Side-chain replacements in a nanobody against YabP

The target is the sporulation protein YabP from Shimazuella.

Target sequence: MVQDSNKHHELILTNRNELEVSGVTGIESFDSEEFLLSTEYGYLGIRGQELHLKNLDLEQGIVSIRGQFLDISYLDVNHPRSDKTKSVLGRLFR

Starting nanobody, numbered sequentially rather than by an antibody scheme: QVQLQESGGGLVQAGGSLRLSCAASGRGVSSLVFGWFRQAPGKEREFVAAIPRDGSGTNYADSVKGRFTISRDNAKNTVYLQMNSLKPEDTAVYYCAAARNLLAMGNGGYWGQGTQVTVSS

This is the structural model for those sequences.
Amino acid sequence: MVQDSNKHHELILTNRNELEVSGVTGIESFDSEEFLLSTEYGYLGIRGQELHLKNLDLEQGIVSIRGQFLDISYLDVNHPRSDKTKSVLGRLFR
Amino acid sequence: QVQLQESGGGLVQAGGSLRLSCAASGRGVSSLVFGWFRQAPGKEREFVAAIPRDGSGTNYADSVKGRFTISRDNAKNTVYLQMNSLKPEDTAVYYCAAARNLLAMGNGGYWGQGTQVTVSS
Repeated sequence: MVQDSNKHHELILTNRNELEVSGVTGIESFDSEEFLLSTEYGYLGIRGQELHLKNLDLEQGIVSIRGQFLDISYLDVNHPRSDKTKSVLGRLFR
Repeated sequence: QVQLQESGGGLVQAGGSLRLSCAASGRGVSSLVFGWFRQAPGKEREFVAAIPRDGSGTNYADSVKGRFTISRDNAKNTVYLQMNSLKPEDTAVYYCAAARNLLAMGNGGYWGQGTQVTVSS
């Protein structure tokens, strides 16, 4: 068994002000109100206020974000059903 | 092939300022995300700041937020780190990095050789 082939993806939200995400394969866009992560299980949209990176572990693909979290949701790029999903995808693909 | 060259490091007294530059050359550099990382002796490399290709949505580690400003000039393919209110704990080698997205810097990203910043009390 290859140790590096273990795909593990967790979201740990503490006190609604710190989010740790593992299994991150990319940080596609970011600002103080929104992060878009690509993960091993799809795109993850994170919305809030005063968001910023606390820590970034490049080797393990672990991202720590601090701020006031409002919305954390996976985005279905094949069948978008919300204005939020369409807005985020428009930023990626436009 | 992308190449990154940092400059602007040096010795400065606590409370002072420095401006680091990262000159980028190669194909597609204007479409890359850039970041600054730093490494103090005996410590792991630490994220400092990042800027996306369009210059919006800059991001900073907690330890430097409010004191450091990242910016980019795509006409000159140069990324800057303005460091104000410097503290002895900011002493480190500062590295410029670039990749298609921020996390990819650790796997397939481009890195400079680093520039030393030393903050004396």

The structures and binding effects described here, however plausible, are computed predictions and have not been measured.

The first candidate carries P52D, in the nanobody's CDR2, where the proline rests against target F30. In the prediction, the P52D mutant looks like an improvement, and it becomes the working design. The aspartate only grazes F30, but other contacts shift: binder N59 gains packing on target F35 and a hydrogen bond to the backbone of target L51, while binder L103 trades target L56 for I27. The benefit may be indirect, with the loss of a rigid proline letting the loop settle differently.

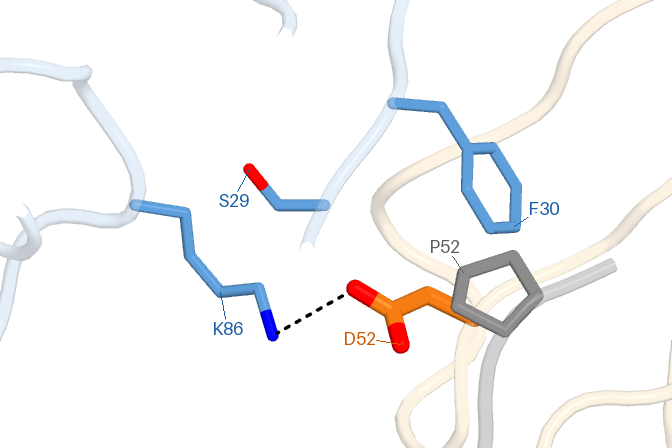
P52D beside target S29, F30 and K86, with the old side chain in gray, the new one in orange and target residues in blue. Here and below, any dashes link polar atoms that lie close in one sampled model; the text goes by what most predictions agree on, which may be fewer bonds.

Next comes G57A+L103M. In CDR2, G57 only brushes target F30 and D31; in CDR3, L103 lies on target V24, T25, G26, I27, L58 and G61. Per the model, the pair probably boosts affinity, and both replacements are carried forward. A57 now packs against F30 and D31, and M103 keeps the leucine's partners while adding target L56. Binder N59 gives up its newly gained contacts, and binder L102 leaves target F30. An added methyl group and a longer, flexible side chain could both improve the fit, and this candidate cannot separate them.

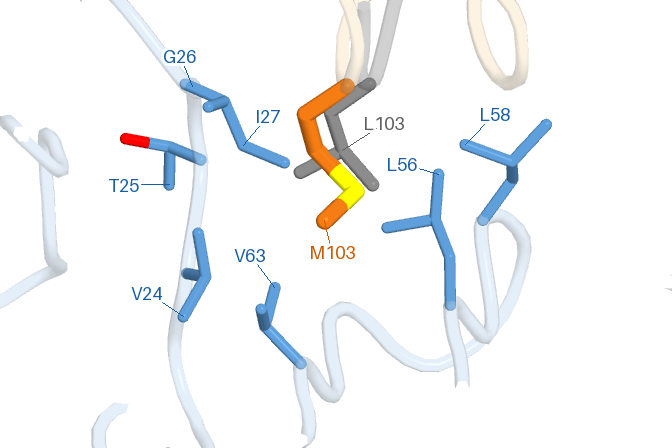
L103M among target V24, T25, G26, I27, L56, L58 and V63.

A57G+M103I removes the methyl group lying on target F30 and D31 and puts isoleucine in place of the methionine that spans target V24 to I27, L56, L58 and G61. The likely effect is that modelled binding gets much weaker, so the working design stands. G57 hardly reaches its former partners, and I103 loses L58 and G61. Thinner packing at two separate places may explain the size of the drop.

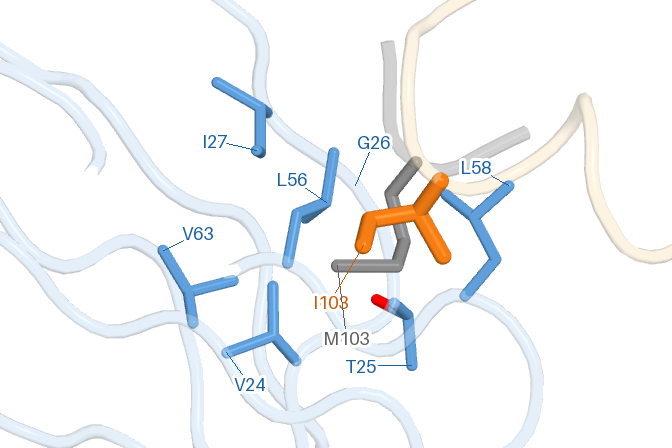
M103I with target V24, T25, G26, I27, L56, L58 and V63.

N107S changes a CDR3 residue that has no lasting contact with the target. Note that this replacement leaves predicted affinity about as is, and it is not kept. Serine finds no steady partner either, so exchanging one small polar side chain for another here presumably matters little to the interface.

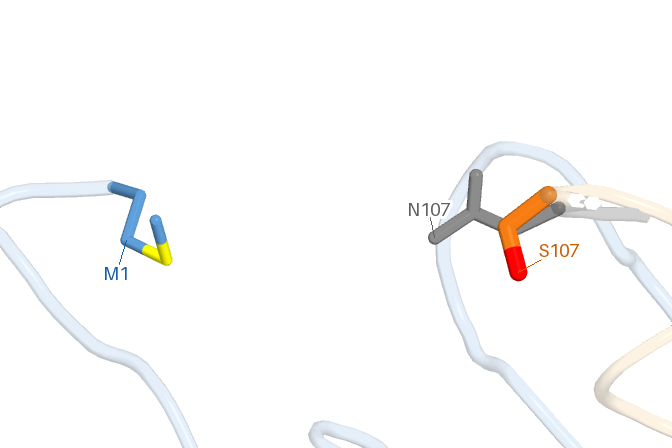
N107S, shown with target M1.

T58H replaces a CDR2 threonine that only skims target F30. Honestly, the T58H mutant looks like a wash in the model, and T58 stays. Histidine skims F30 just as lightly, while neighboring binder N59 stops packing on that ring. Position 58 seems poorly placed to turn extra bulk into useful contact.

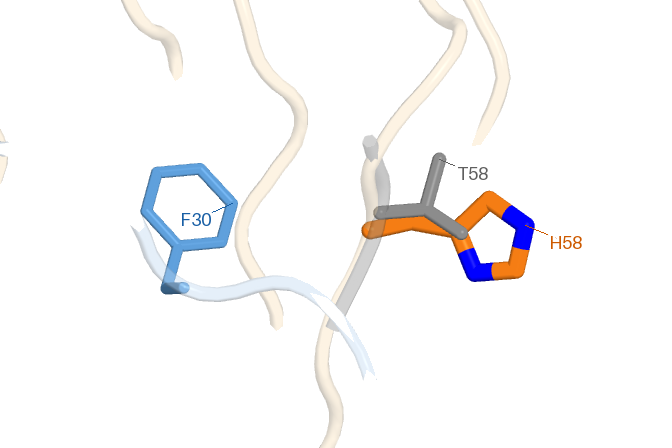
T58H near target F30.

M103I now comes alone, replacing the methionine that covers target V24 to I27, L56, L58 and G61. Per the model, it probably lowers affinity, and the working design keeps M103. Isoleucine picks up target V63 but loses L58 and G61, perhaps because a shorter chain that branches near the backbone cannot spread as far. The drop is smaller than for A57G+M103I. Since those two candidates differ only at position 57, the alanine appears to contribute in its own right, at least alongside I103.

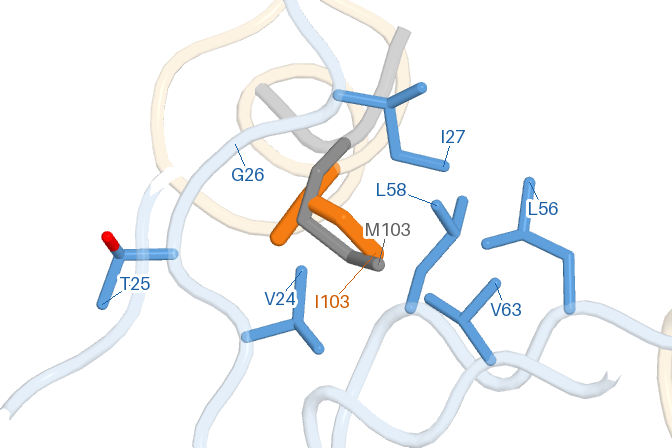
M103I against target V24, T25, G26, I27, L56, L58 and V63.

V33D+N101Y alters two loops. V33, in CDR1, sits against target F30. N101, in CDR3, lies on target G26 and I27 and hydrogen-bonds to target E28 and the I27 backbone. The expected effect is that binding gets far weaker, and the pair is dropped. The model cannot place this nanobody reliably, so there are no new contacts to read. A carboxylate beside a phenyl ring may be costly to bury, and tyrosine may be too large to reproduce asparagine's hydrogen bonds; either could be responsible.

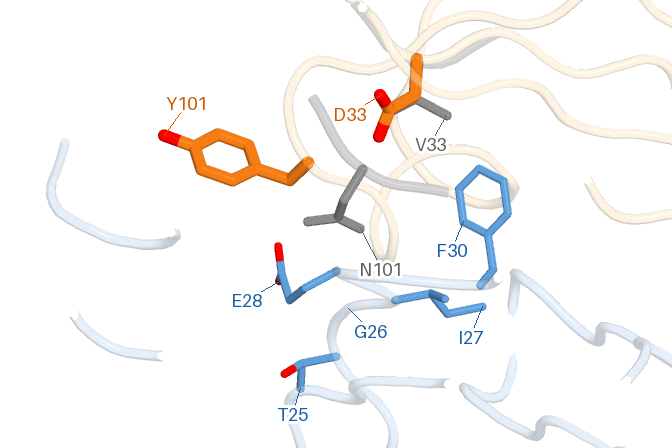
V33D+N101Y laid onto the working design's pose, with target T25, G26, I27, E28 and F30.

D52N+M103L neutralizes the aspartate that grazes target F30 and restores leucine on the target patch running from V24 to I27 across to L56, L58 and G61. Note that the pair weakens predicted affinity, so neither is adopted. N52 still only grazes F30, L103 lacks methionine's contacts with I27 and L56, and binder N59 loses a hydrogen bond to the F30 backbone. Reduced hydrophobic coverage is a plausible cause, though the change at position 52 may share the blame.

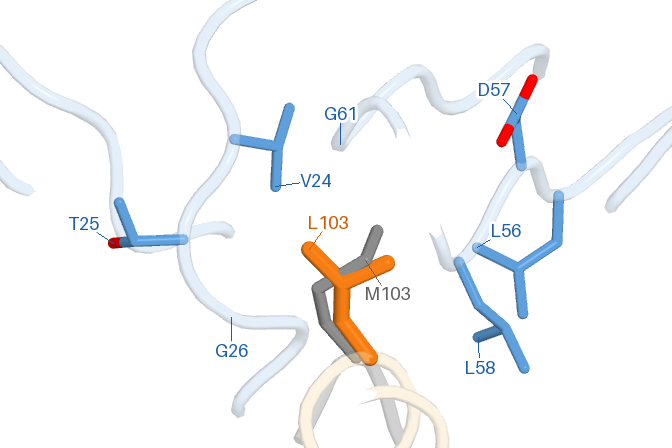
M103L with target V24, T25, G26, L56, D57, L58 and G61.

R53F+G106I introduces two hydrophobic side chains. R53, in CDR2, has no steady partner on the target, and G106, in CDR3, lightly touches target L58. The mutant looks like a large step backward in the prediction and is set aside. No dependable binding arrangement emerges. Glycine allows backbone shapes and close approaches that isoleucine does not, so CDR3 may be distorted, but an effect of R53F cannot be excluded.

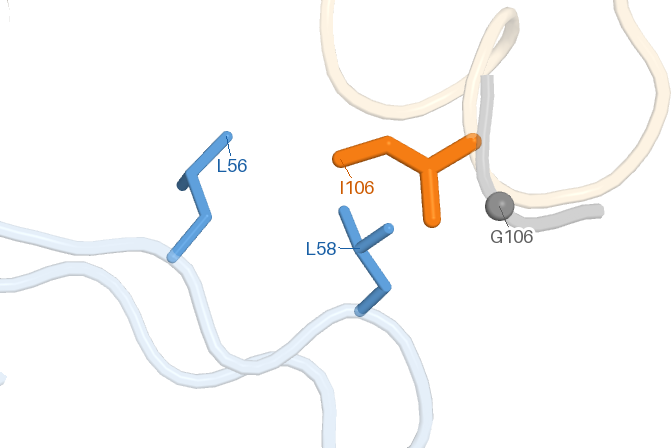
G106I beside target L56 and L58.

N101Q+G106P lengthens the amide that hydrogen-bonds to target I27 and E28, and puts proline at the glycine near target L58. Per the model, this probably lowers affinity sharply, and the working design is unchanged. The complex is too uncertain to assign contacts. Glutamine's extra methylene could carry the amide past its partners, while proline could force a different bend in CDR3.

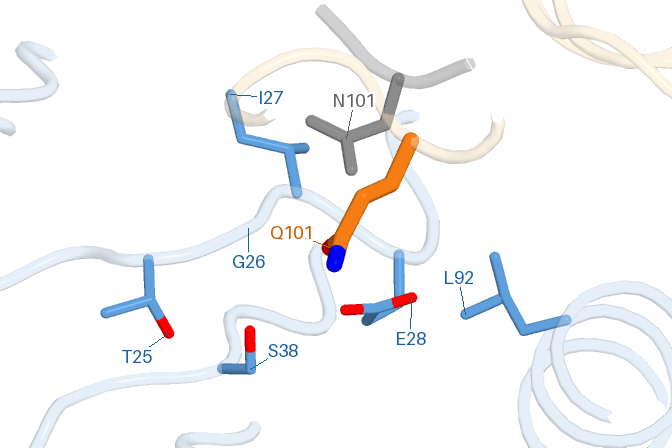
N101Q with target T25, G26, I27, E28, S38 and L92.

N59T changes a CDR2 asparagine that packs against target F30 and H52 and hydrogen-bonds to the backbone of target F30 and L53. The likely effect is that computed binding gets stronger, and T59 joins the working design. Threonine keeps the L53 hydrogen bond and the F30 packing, gives up the F30 hydrogen bond and the H52 contact, and adds packing on L53. Its hydroxyl and methyl groups probably suit a spot where exposed backbone lies beside hydrophobic side chains. A design can thus lose a hydrogen bond and still come out ahead.

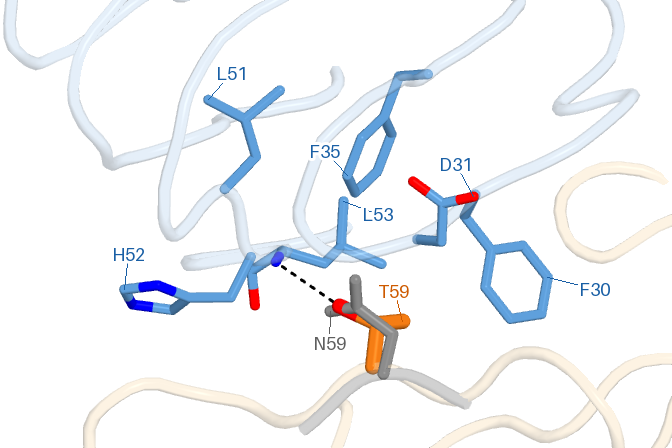
N59T among target F30, D31, F35, L51, H52 and L53.

T59W puts tryptophan where that threonine touches target F30 and L53 and bonds to the L53 backbone. Honestly, the modelled T59W mutant looks like a big step backward, so T59 remains. The nanobody no longer has a convincing position on the target. The indole is probably too bulky for this space, and it cannot offer a hydrogen bond from where the hydroxyl sits.

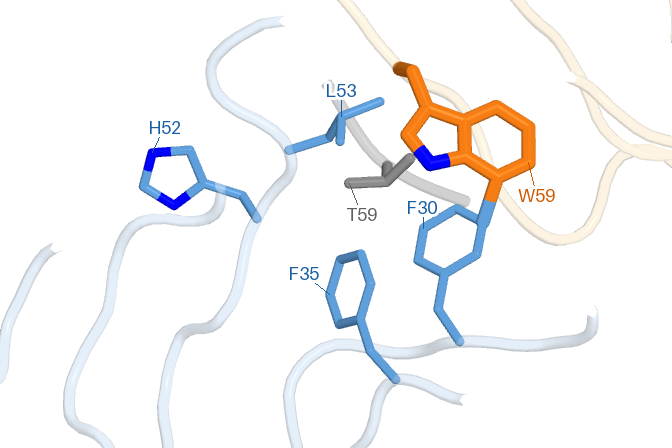
T59W with target F30, F35, H52 and L53.

A57F+N101K enlarges the alanine resting on target F30 and replaces the asparagine that lies on target G26 and I27 and bonds to the I27 backbone. Per the model, the pair probably cuts affinity severely, and it is not kept. With no trustworthy structure, the cause is open: phenylalanine may crowd F30, or lysine may fail to replace the short backbone hydrogen bond. Tyrosine, glutamine and lysine at position 101 all accompany large losses, but always with a second replacement.

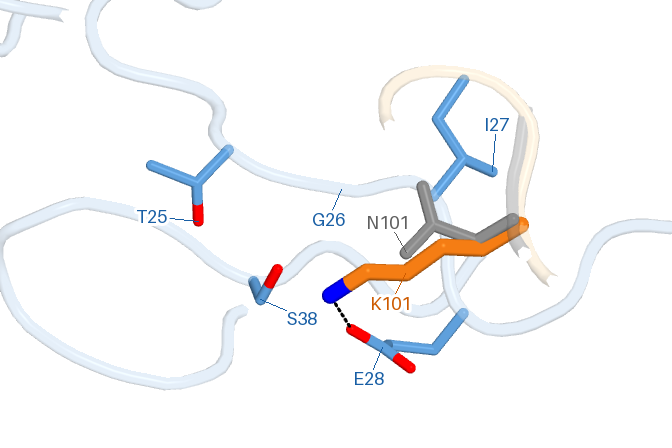
N101K near target T25, G26, I27, E28 and S38.

M103I returns, now with T59 in place, while the methionine still covers target V24 to I27, L56, L58 and G61. The expected effect is that binding gets neither stronger nor weaker, and M103 is retained. Isoleucine holds only the stretch from V24 to I27, so the contacts do not explain why it is tolerated here. Perhaps T59 makes the design less dependent on the reach of residue 103. The cost of a replacement can depend on the rest of the sequence.

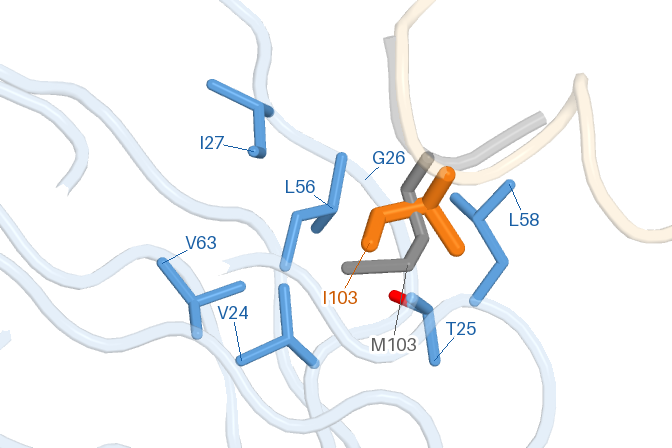
M103I alongside target V24, T25, G26, I27, L56, L58 and V63.

R53D reverses the charge of a CDR2 arginine that, in this working design, just reaches target E28. Note that it weakens predicted affinity, so R53 stays. The aspartate forms a salt bridge with target K84, a gain that does not account for the outcome. Exposed salt bridges often contribute little, and a negative charge may be unwelcome near target E28 and between binder D52 and D54.

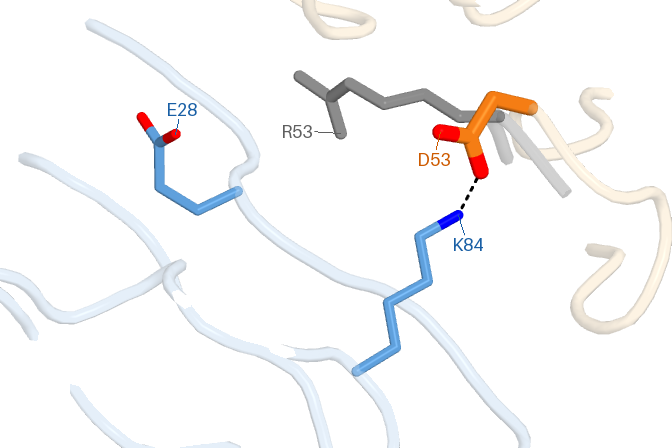
R53D with target E28 and K84.

M103D puts a short, charged side chain where methionine lies across target V24 to I27, L56, L58 and G61. In the model, the M103D mutant looks like a major step backward and is discarded. No reliable docking is found. This largely nonpolar patch probably offers a carboxylate little in return for the water it must shed, which fits the much milder effect of isoleucine here.

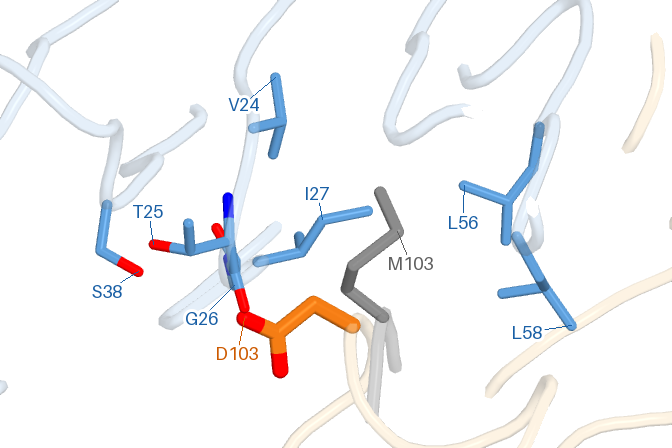
M103D laid onto the working design's pose, with target V24, T25, G26, I27, S38, L56 and L58.

D54P+L102G changes a CDR2 aspartate with no stable target contact and a CDR3 leucine that nestles against target I27 and L56. Per the model, the pair probably lowers affinity a great deal, and neither is carried forward. The binding geometry becomes uncertain. Glycine would remove the leucine's hydrophobic packing and loosen CDR3, although proline could also disturb CDR2.

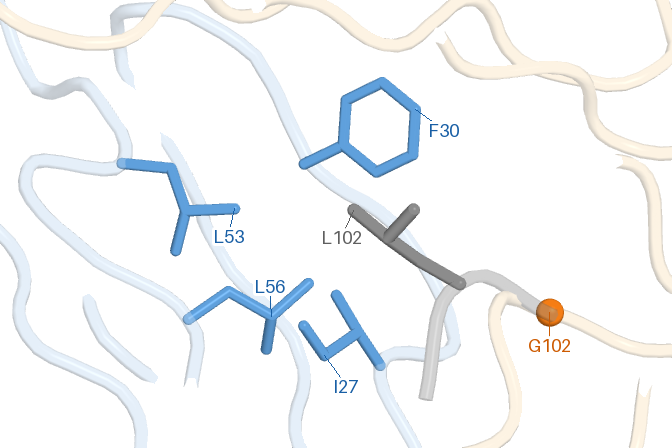
L102G laid onto the working design's pose, with target I27, F30, L53 and L56.

T58M replaces the threonine lying at the fringe of target F30 and D31. The likely effect is that modelled binding stays about the same, and T58 is kept. Methionine makes only glancing contact with F30, as histidine does, again suggesting that this side chain points mostly away from the interface.

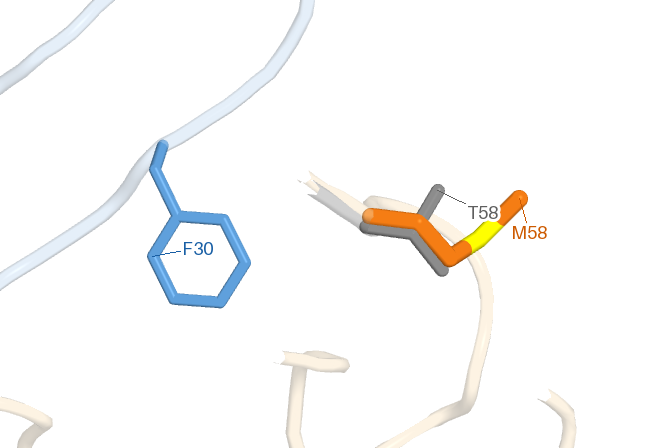
T58M beside target F30.

The best design overall is the working design carrying P52D+G57A+N59T+L103M. It is predicted to bind far better than the starting nanobody, with moderate confidence in the modelled interface.

Final sequence: QVQLQESGGGLVQAGGSLRLSCAASGRGVSSLVFGWFRQAPGKEREFVAAIDRDGSATTYADSVKGRFTISRDNAKNTVYLQMNSLKPEDTAVYYCAAARNLMAMGNGGYWGQGTQVTVSS

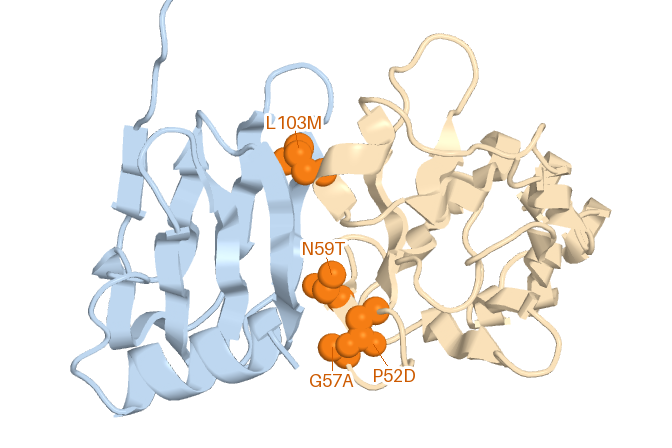
The whole final complex, with the target in pale blue, the nanobody in pale orange and the side chains that differ from the start as orange spheres.

The predictions favor a binder that covers the hydrophobic side chains on YabP's strands and hydrogen-bonds to the backbone beside them. Around target F30, they favor compact residues: binder V33, A50, A57 and T59. Alanine appears better than glycine at 57, and threonine is the best residue tried at 59, where it both packs on target L53 and bonds to its backbone. Aspartate is preferred to proline at 52, probably indirectly.

Across target V24 to I27, L56 and L58, they favor nonpolar coverage from CDR3. Methionine at binder position 103 spreads furthest, although isoleucine does about as well once T59 is present. Binder L102 and the backbone-bonding N101 look worth preserving, as does G106, with the caveat that each is changed only in pairs. The framework, untested here, completes the interface: binder F37, F47 and W111 cover target L53, L56 and L58, binder D62 and K65 meet target H52, and D62 forms a salt bridge with target R66.

The replacements tried at binder positions 58 and 107 offer no predicted gain. What the predictions most clearly advise against is a bulky ring at 59, a negative charge at 103 and, less severely, a negative charge at 53, even when it brings a new salt bridge.